# Reading substitutions in a minibinder for a Clostridium perfringens protein

The target is a DUF2059 domain-containing protein from Clostridium perfringens.

Target sequence: MRNLNFGDAFQLARVIKKLNLKDELKEIYSGVTEESNEQEIGMDLIYTIFDKATEKQAEQEIYKFLSRPFQIDSKEVENMDLLDVIESFSKLANIEGWKSFLKQVVKLK

Starting binder: SLKDVKKSLIKLMKASKAVLDAEDDPNVSDDEVADKIFDAIELLIEFIEDIEEAIKEGKLPKNNSPVAILITILAQFLVTSLPRVLRRIAAQ

Computed backbone of the complex, before any changes:
Amino acid sequence: MRNLNFGDAFQLARVIKKLNLKDELKEIYSGVTEESNEQEIGMDLIYTIFDKATEKQAEQEIYKFLSRPFQIDSKEVENMDLLDVIESFSKLANIEGWKSFLKQVVKLK
Amino acid sequence: SLKDVKKSLIKLMKASKAVLDAEDDPNVSDDEVADKIFDAIELLIEFIEDIEEAIKEGKLPKNNSPVAILITILAQFLVTSLPRVLRRIAAQ
Repeated sequence: MRNLNFGDAFQLARVIKKLNLKDELKEIYSGVTEESNEQEIGMDLIYTIFDKATEKQAEQEIYKFLSRPFQIDSKEVENMDLLDVIESFSKLANIEGWKSFLKQVVKLK
Repeated sequence: SLKDVKKSLIKLMKASKAVLDAEDDPNVSDDEVADKIFDAIELLIEFIEDIEEAIKEGKLPKNNSPVAILITILAQFLVTSLPRVLRRIAAQ
């Protein structure tokens, strides 16, 4: 496996855009209360993405995206357990890198 | 602290929804949409910092997969929305 790069981020953006998740995201965002926690919202997003991908018959695009940073064939990604996929992706998600990049983006304001 | 994480989470979610609402509202200018996107990005940075602090304090696990995915999805959403809006502003 390798770390996510900018190419992976734009590929993820294209997958998310193809799924047309706007209304689903609004519902998740508006349902947040003081009793919500960040882990539950993260899981809601994950399930929403996979549910929408199944509905649009676009699961292969998720597998193809993950095959790049995982460095295995998309067919092998398809055979992974969902929890293993989530855990493997989280090891590649560079939160510190996102923070650093977002701080640079804010400077454009 | 976990209390700071909850506060920044709520602010971030409200700001993220405001971006989506503004994009759908024909009465909201592209400049105002861009301002809302920048506001949401600043709140995402604050949320990440609160998460990092809570992990350092031992109040959250270092390997929190759903939180990492939440941050990634929000960051991707906001970062890809901004160039689209800025291009519309430049075309006016």

None of these binders has been made or tested; all structures and binding effects are predictions.

## 1. L9V

Suppose we can only afford variants that improve binding. Does L9V, in binder helix 1, qualify?

Result: It qualifies; predicted binding goes up.

Leucine lies against target N37, E38 and I41. The shorter valine gives up N37 but keeps the others, and nearby binder V5 now meets target E38. A smaller hydrophobic side chain may let the helix settle more comfortably. This variant becomes the reference, the design to beat.

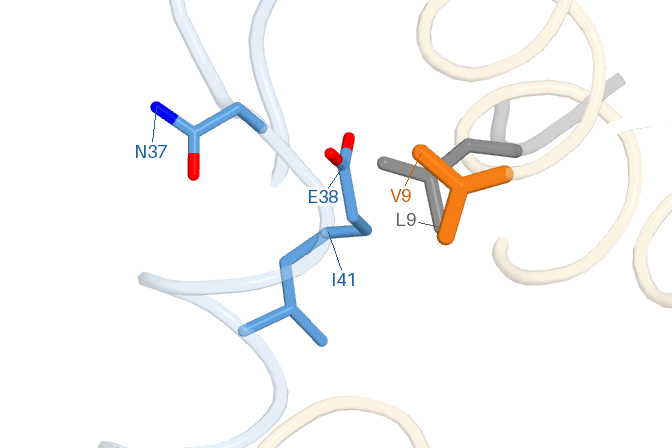
L9V beside target N37, E38 and I41, with the old side chain gray, the new one orange and target residues blue. These views use one predicted model apiece and draw its polar contacts as dashes; the description keeps to bonds found in a majority of the models.

## 2. Q76M and F77L

How do Q76M and F77L, together in helix 3, affect the bound state?

Result: The modelled bound state is stabilised.

Glutamine hydrogen-bonds to the backbone of target A9 and touches L12, A13 and I16. Methionine trades that bond for a largely hydrophobic pocket of target L4, D8, A9, L12, F65 and W98. Position 77 leaves target L25 and takes over L12, A13 and I16. Better nonpolar packing is the likely reason, though we cannot divide the credit here. Both substitutions join the reference.

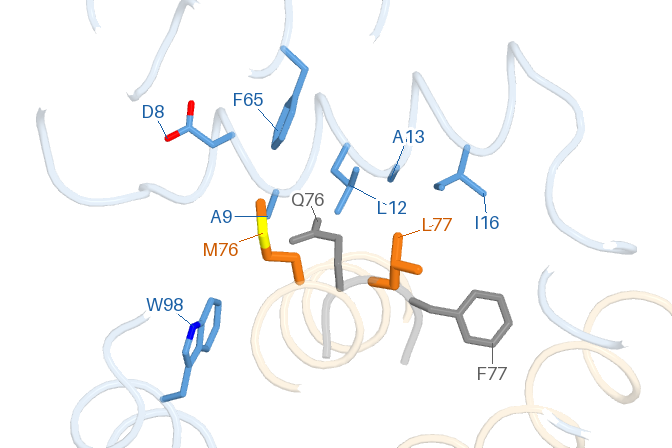
Q76M and F77L with target D8, A9, L12, A13, I16, F65 and W98.

## 3. M13A

M13A in helix 1: good idea or bad idea for binding?

Result: Neither, really. Predicted binding holds steady.

Alanine still touches target Y29 and V32, as methionine does, so the long side chain appears dispensable. The reference keeps M13.

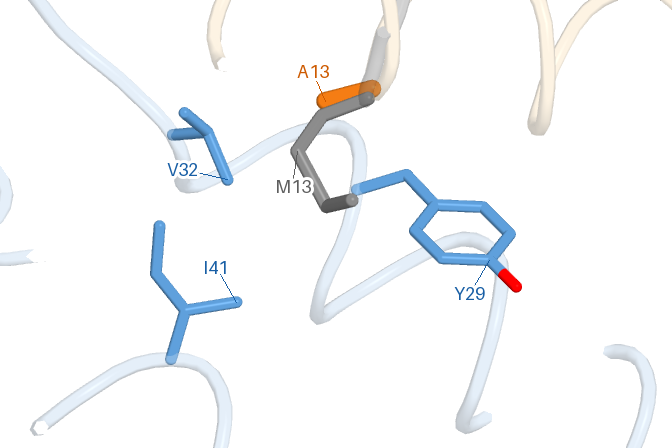
M13A with target Y29, V32 and I41.

## 4. M76Q

If only improvements make the budget, does the reversal M76Q qualify?

Result: It doesn't; predicted binding goes down.

Glutamine retains target A9, L12 and W98 but loses L4, D8 and F65. Since binder L77 is unchanged, this isolates position 76: the pocket apparently prefers a flexible nonpolar chain to a polar amide of similar length. M76 stays.

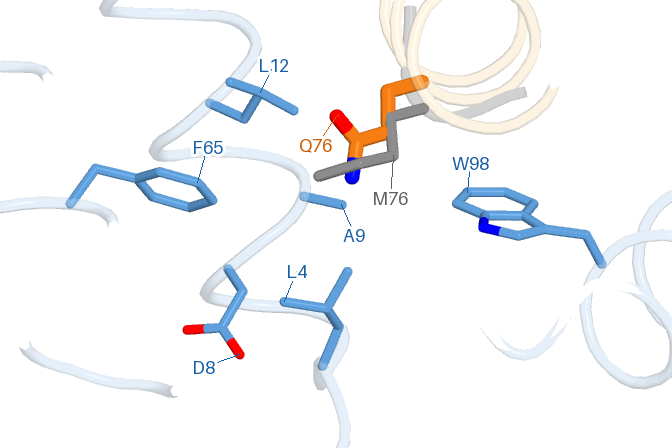
M76Q with target L4, D8, A9, L12, F65 and W98.

## 5. F47Y

What does F47Y, in helix 2, do to the bound state?

Result: The computed bound state is essentially as stable as before.

Either ring rests against target E38, and the added hydroxyl finds no hydrogen-bond partner on the target. The reference keeps F47.

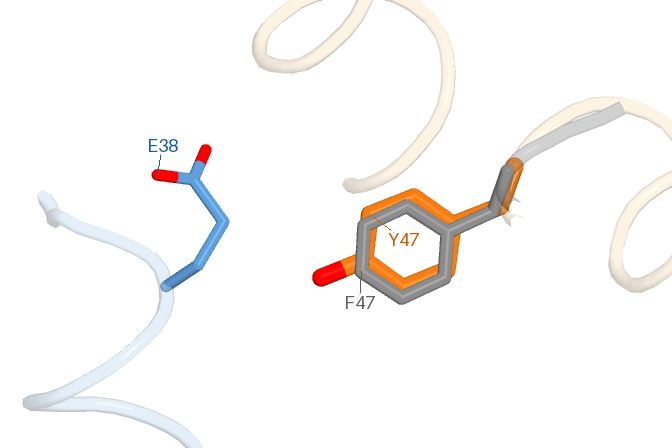
F47Y beside target E38.

## 6. R84T

Is R84T, in helix 3, a good idea or a bad one?

Result: Neither; expected affinity is about the same.

Arginine only grazes target A13, and threonine makes no lasting contact. Charge and length seem to matter little at this edge of the interface. R84 remains.

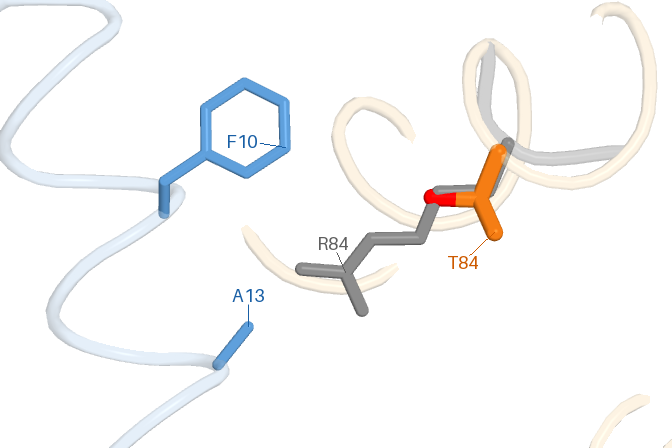
R84T with target F10 and A13.

## 7. A75P and M76R

Would A75P with M76R, both in helix 3, earn a place in our budget?

Result: No; predicted binding falls sharply.

In the reference, binder A75 touches target W98 and M76 fills the pocket beside it. The variant cannot be placed reliably on the target, so its contacts are unknown. Proline disrupts helical hydrogen bonding, and arginine would bring charge into a mostly nonpolar pocket; either could be responsible. Neither is kept.

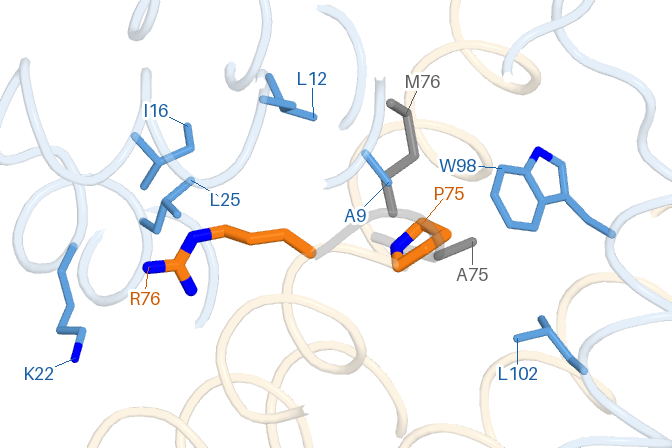
A75P and M76R laid onto the earlier pose, with target A9, L12, I16, K22, L25, W98 and L102.

## 8. E52W

How would you describe the effect of E52W, in helix 2, on the bound state?

Result: The modelled bound state is strongly destabilised.

Glutamate lies along target K99 and forms a salt bridge with it. Tryptophan touches target L83 instead, the binder shifts position, and binder E42 loses its salt bridge to target K109. A bulky neutral ring seems a poor exchange for that charge pairing. E52 stays.

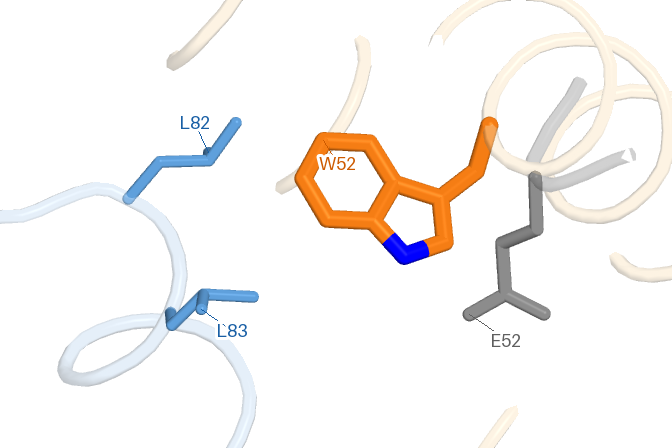
E52W with target L82 and L83, the old binder laid onto the new pose.

## 9. I69Q and I73K

I69Q plus I73K in helix 3: good idea or bad?

Result: Bad idea; predicted binding drops steeply.

Binder I69 normally nestles among target I46, I86, F89 and S90, while I73 meets target L12 and L45. No dependable binding arrangement emerges for the variant. Burying an amide and a charge on this greasy surface is probably costly, though their shares are unknown. Both isoleucines stay.

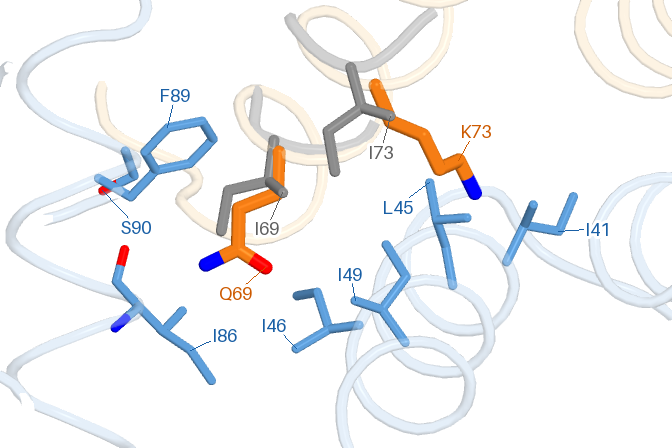
I69Q and I73K laid onto the earlier pose, with target I41, L45, I46, I49, I86, F89 and S90.

## 10. E49I and I51V

Does E49I with I51V, in helix 2, qualify as an improvement?

Result: It doesn't; computed binding is far weaker.

In the reference, binder E49 pairs with target K103 and I51 just brushes target E38. The variant's placement is uncertain. Isoleucine cannot form a salt bridge, and valine might loosen the binder's own packing, but the contacts do not explain so large a loss. The reference stands.

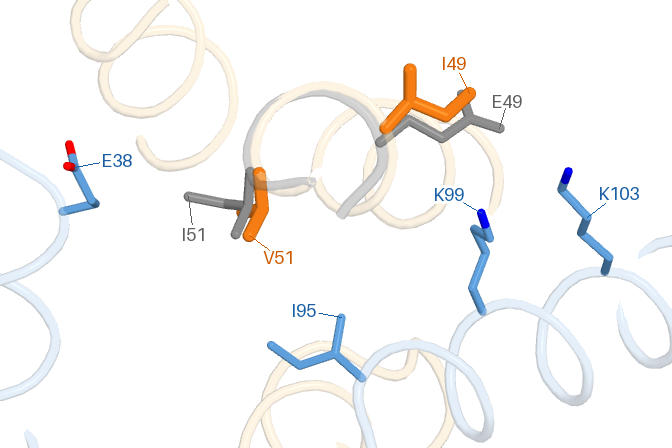
E49I and I51V laid onto the earlier pose, with target E38, I95, K99 and K103.

## 11. K6P and K17Y

What happens to the bound state with K6P and K17Y in helix 1?

Result: It is predicted to be much less stable.

Binder K6 hydrogen-bonds to the backbone of target S36; proline makes no lasting contact and may distort the helix. At binder position 17, tyrosine keeps target K26 and Y29 but loses S30. Either change could contribute, and both are dropped.

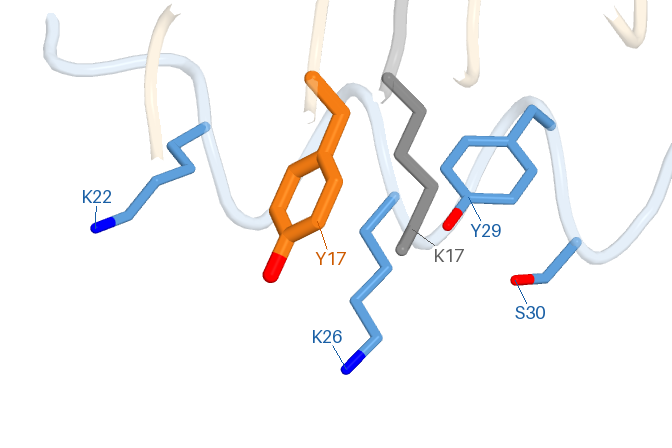
K17Y with target K22, K26, Y29 and S30.

## 12. L77M

Good idea or bad: L77M in helix 3?

Result: Neither; modelled affinity holds about level.

Leucine covers target L12, A13 and I16, whereas methionine keeps I16 and reaches L25. This patch seems to accept either aliphatic chain. The reference keeps L77.

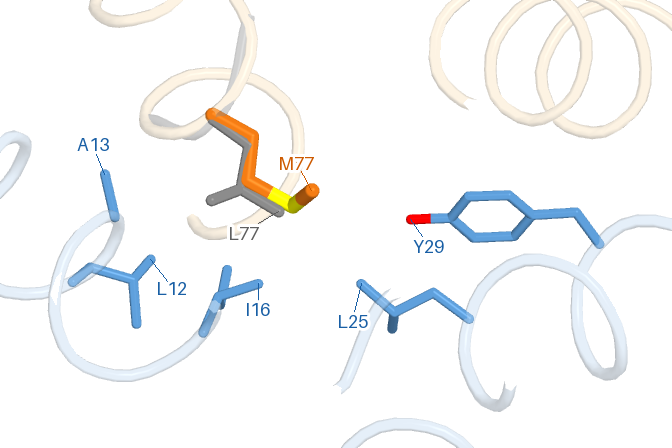
L77M with target L12, A13, I16, L25 and Y29.

## 13. E49D

Is E49D, in helix 2, worth a budget reserved for gains?

Result: It isn't; predicted binding is flat.

The shorter acid switches its salt bridge from target K103 to K99. With two lysines nearby, keeping a negative charge may matter more than the choice of partner. E49 remains.

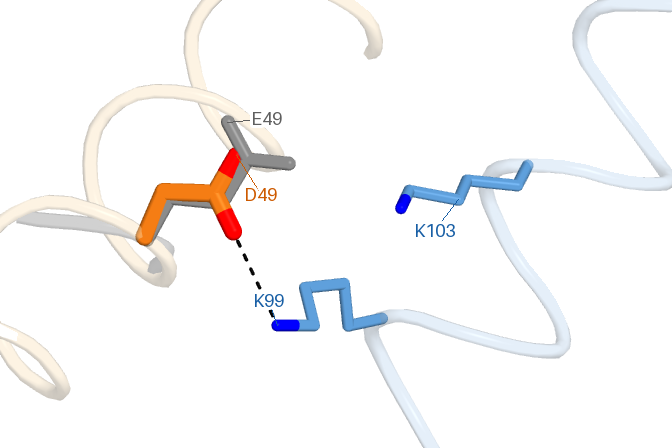
E49D with target K99 and K103.

## 14. M76Q and T80D

How does the bound state respond to M76Q with T80D in helix 3?

Result: It is greatly destabilised in the prediction.

Glutamine again loses target L4, D8 and F65. Position 80 leaves target A9 and F10 for A13 and a salt bridge with target K17, while binder R84 comes close to that same positive lysine. The loss exceeds that of M76Q alone, suggesting that aspartate adds a cost despite its new pairing. Neither is kept.

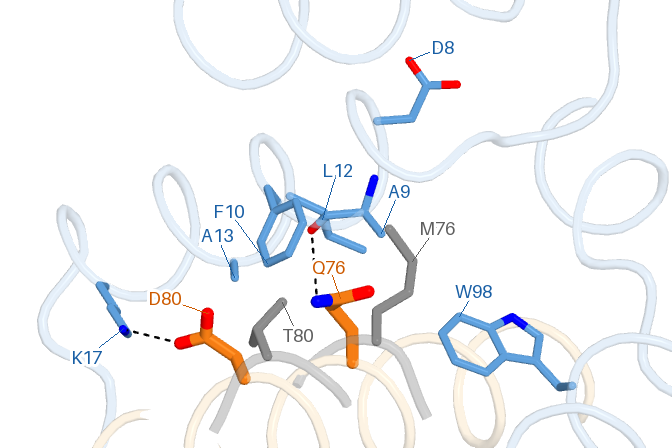
M76Q and T80D with target D8, A9, F10, L12, A13, K17 and W98.

## 15. L20A and L77F

L20A in helix 1 with L77F in helix 3: good idea or bad?

Result: Bad idea; expected binding drops.

Alanine keeps target K22 and K26 but loses Y29. Phenylalanine leaves target L12, A13 and I16 and only skims K22 and L25. Binder D24 also approaches the like-charged target D23. Thinner hydrophobic packing at either site could explain the decline. Both leucines stay.

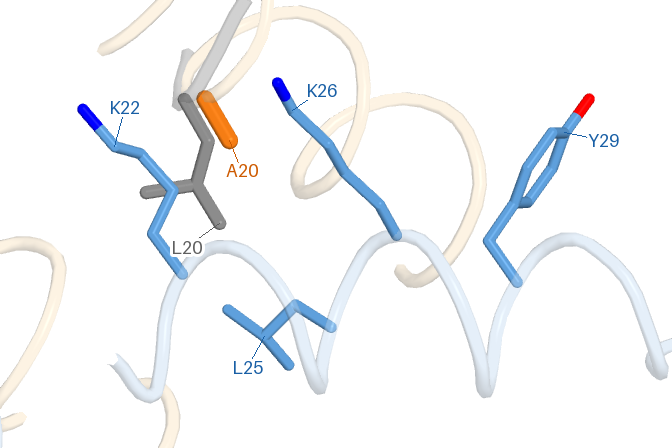
L20A with target K22, L25, K26 and Y29.

## 16. K17R and I71K

Should our budget cover K17R in helix 1 with I71K in helix 3?

Result: No; predicted binding goes down a long way.

Arginine adds hydrogen bonds to target S30 and the backbone of K26. Lysine at 71 keeps isoleucine's contact with target I95 and adds a salt bridge to E96. Yet binder V9, F38 and F47 lose target I41, L108 and E38, respectively. The new polar contacts may not repay the disturbed packing, though neither substitution can be singled out. Both are dropped.

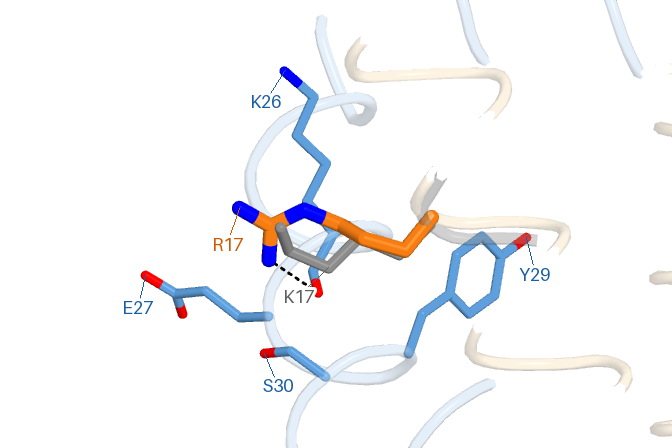
K17R with target K26, E27, Y29 and S30.

## What this target wants

The best design is variant 2, carrying L9V, Q76M and F77L. It is predicted to bind far better than the starting binder, with a confidently modelled interface.

Final binder: SLKDVKKSVIKLMKASKAVLDAEDDPNVSDDEVADKIFDAIELLIEFIEDIEEAIKEGKLPKNNSPVAILITILAMLLVTSLPRVLRRIAAQ

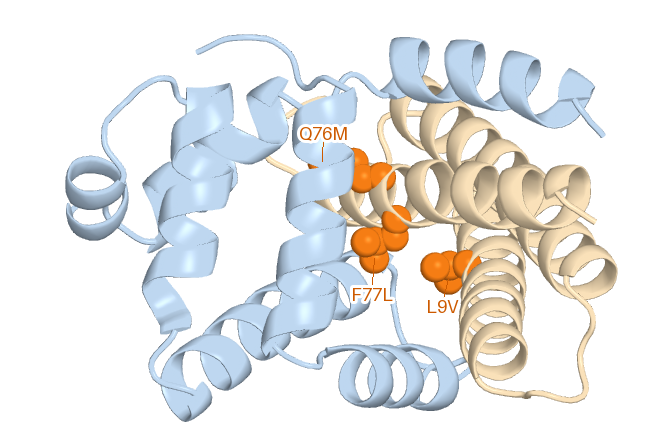
The final complex, with the target pale blue, the binder pale orange and side chains that differ from the start as orange spheres.

The predictions favor a hydrophobic centre on binder helix 3: methionine at 76 for the pocket lined by target L12, F65 and W98, leucine or methionine at 77, and nonpolar side chains at 69, 71 and 73. On helix 1, they prefer valine to leucine at 9, against target I41, and the best design retains binder L20 against target Y29. On helix 2, binder F38, I41, L44 and I45 cover the surface around target L102 and V106, though none is varied here.

Around this centre, the models favor acids facing target lysines: binder E52 with K99, and glutamate or aspartate at 49 with K103 or K99. Binder D21, E23 and D24 likewise meet target K22 and K26. Binder positions 13, 47 and 84 tolerate the substitutions tried.

The predictions argue against glutamine at 76 and tryptophan at 52. With less certainty, since these changes come in pairs, they also discourage prolines within the helices and polar or charged side chains in the hydrophobic centre, even when these offer a new salt bridge.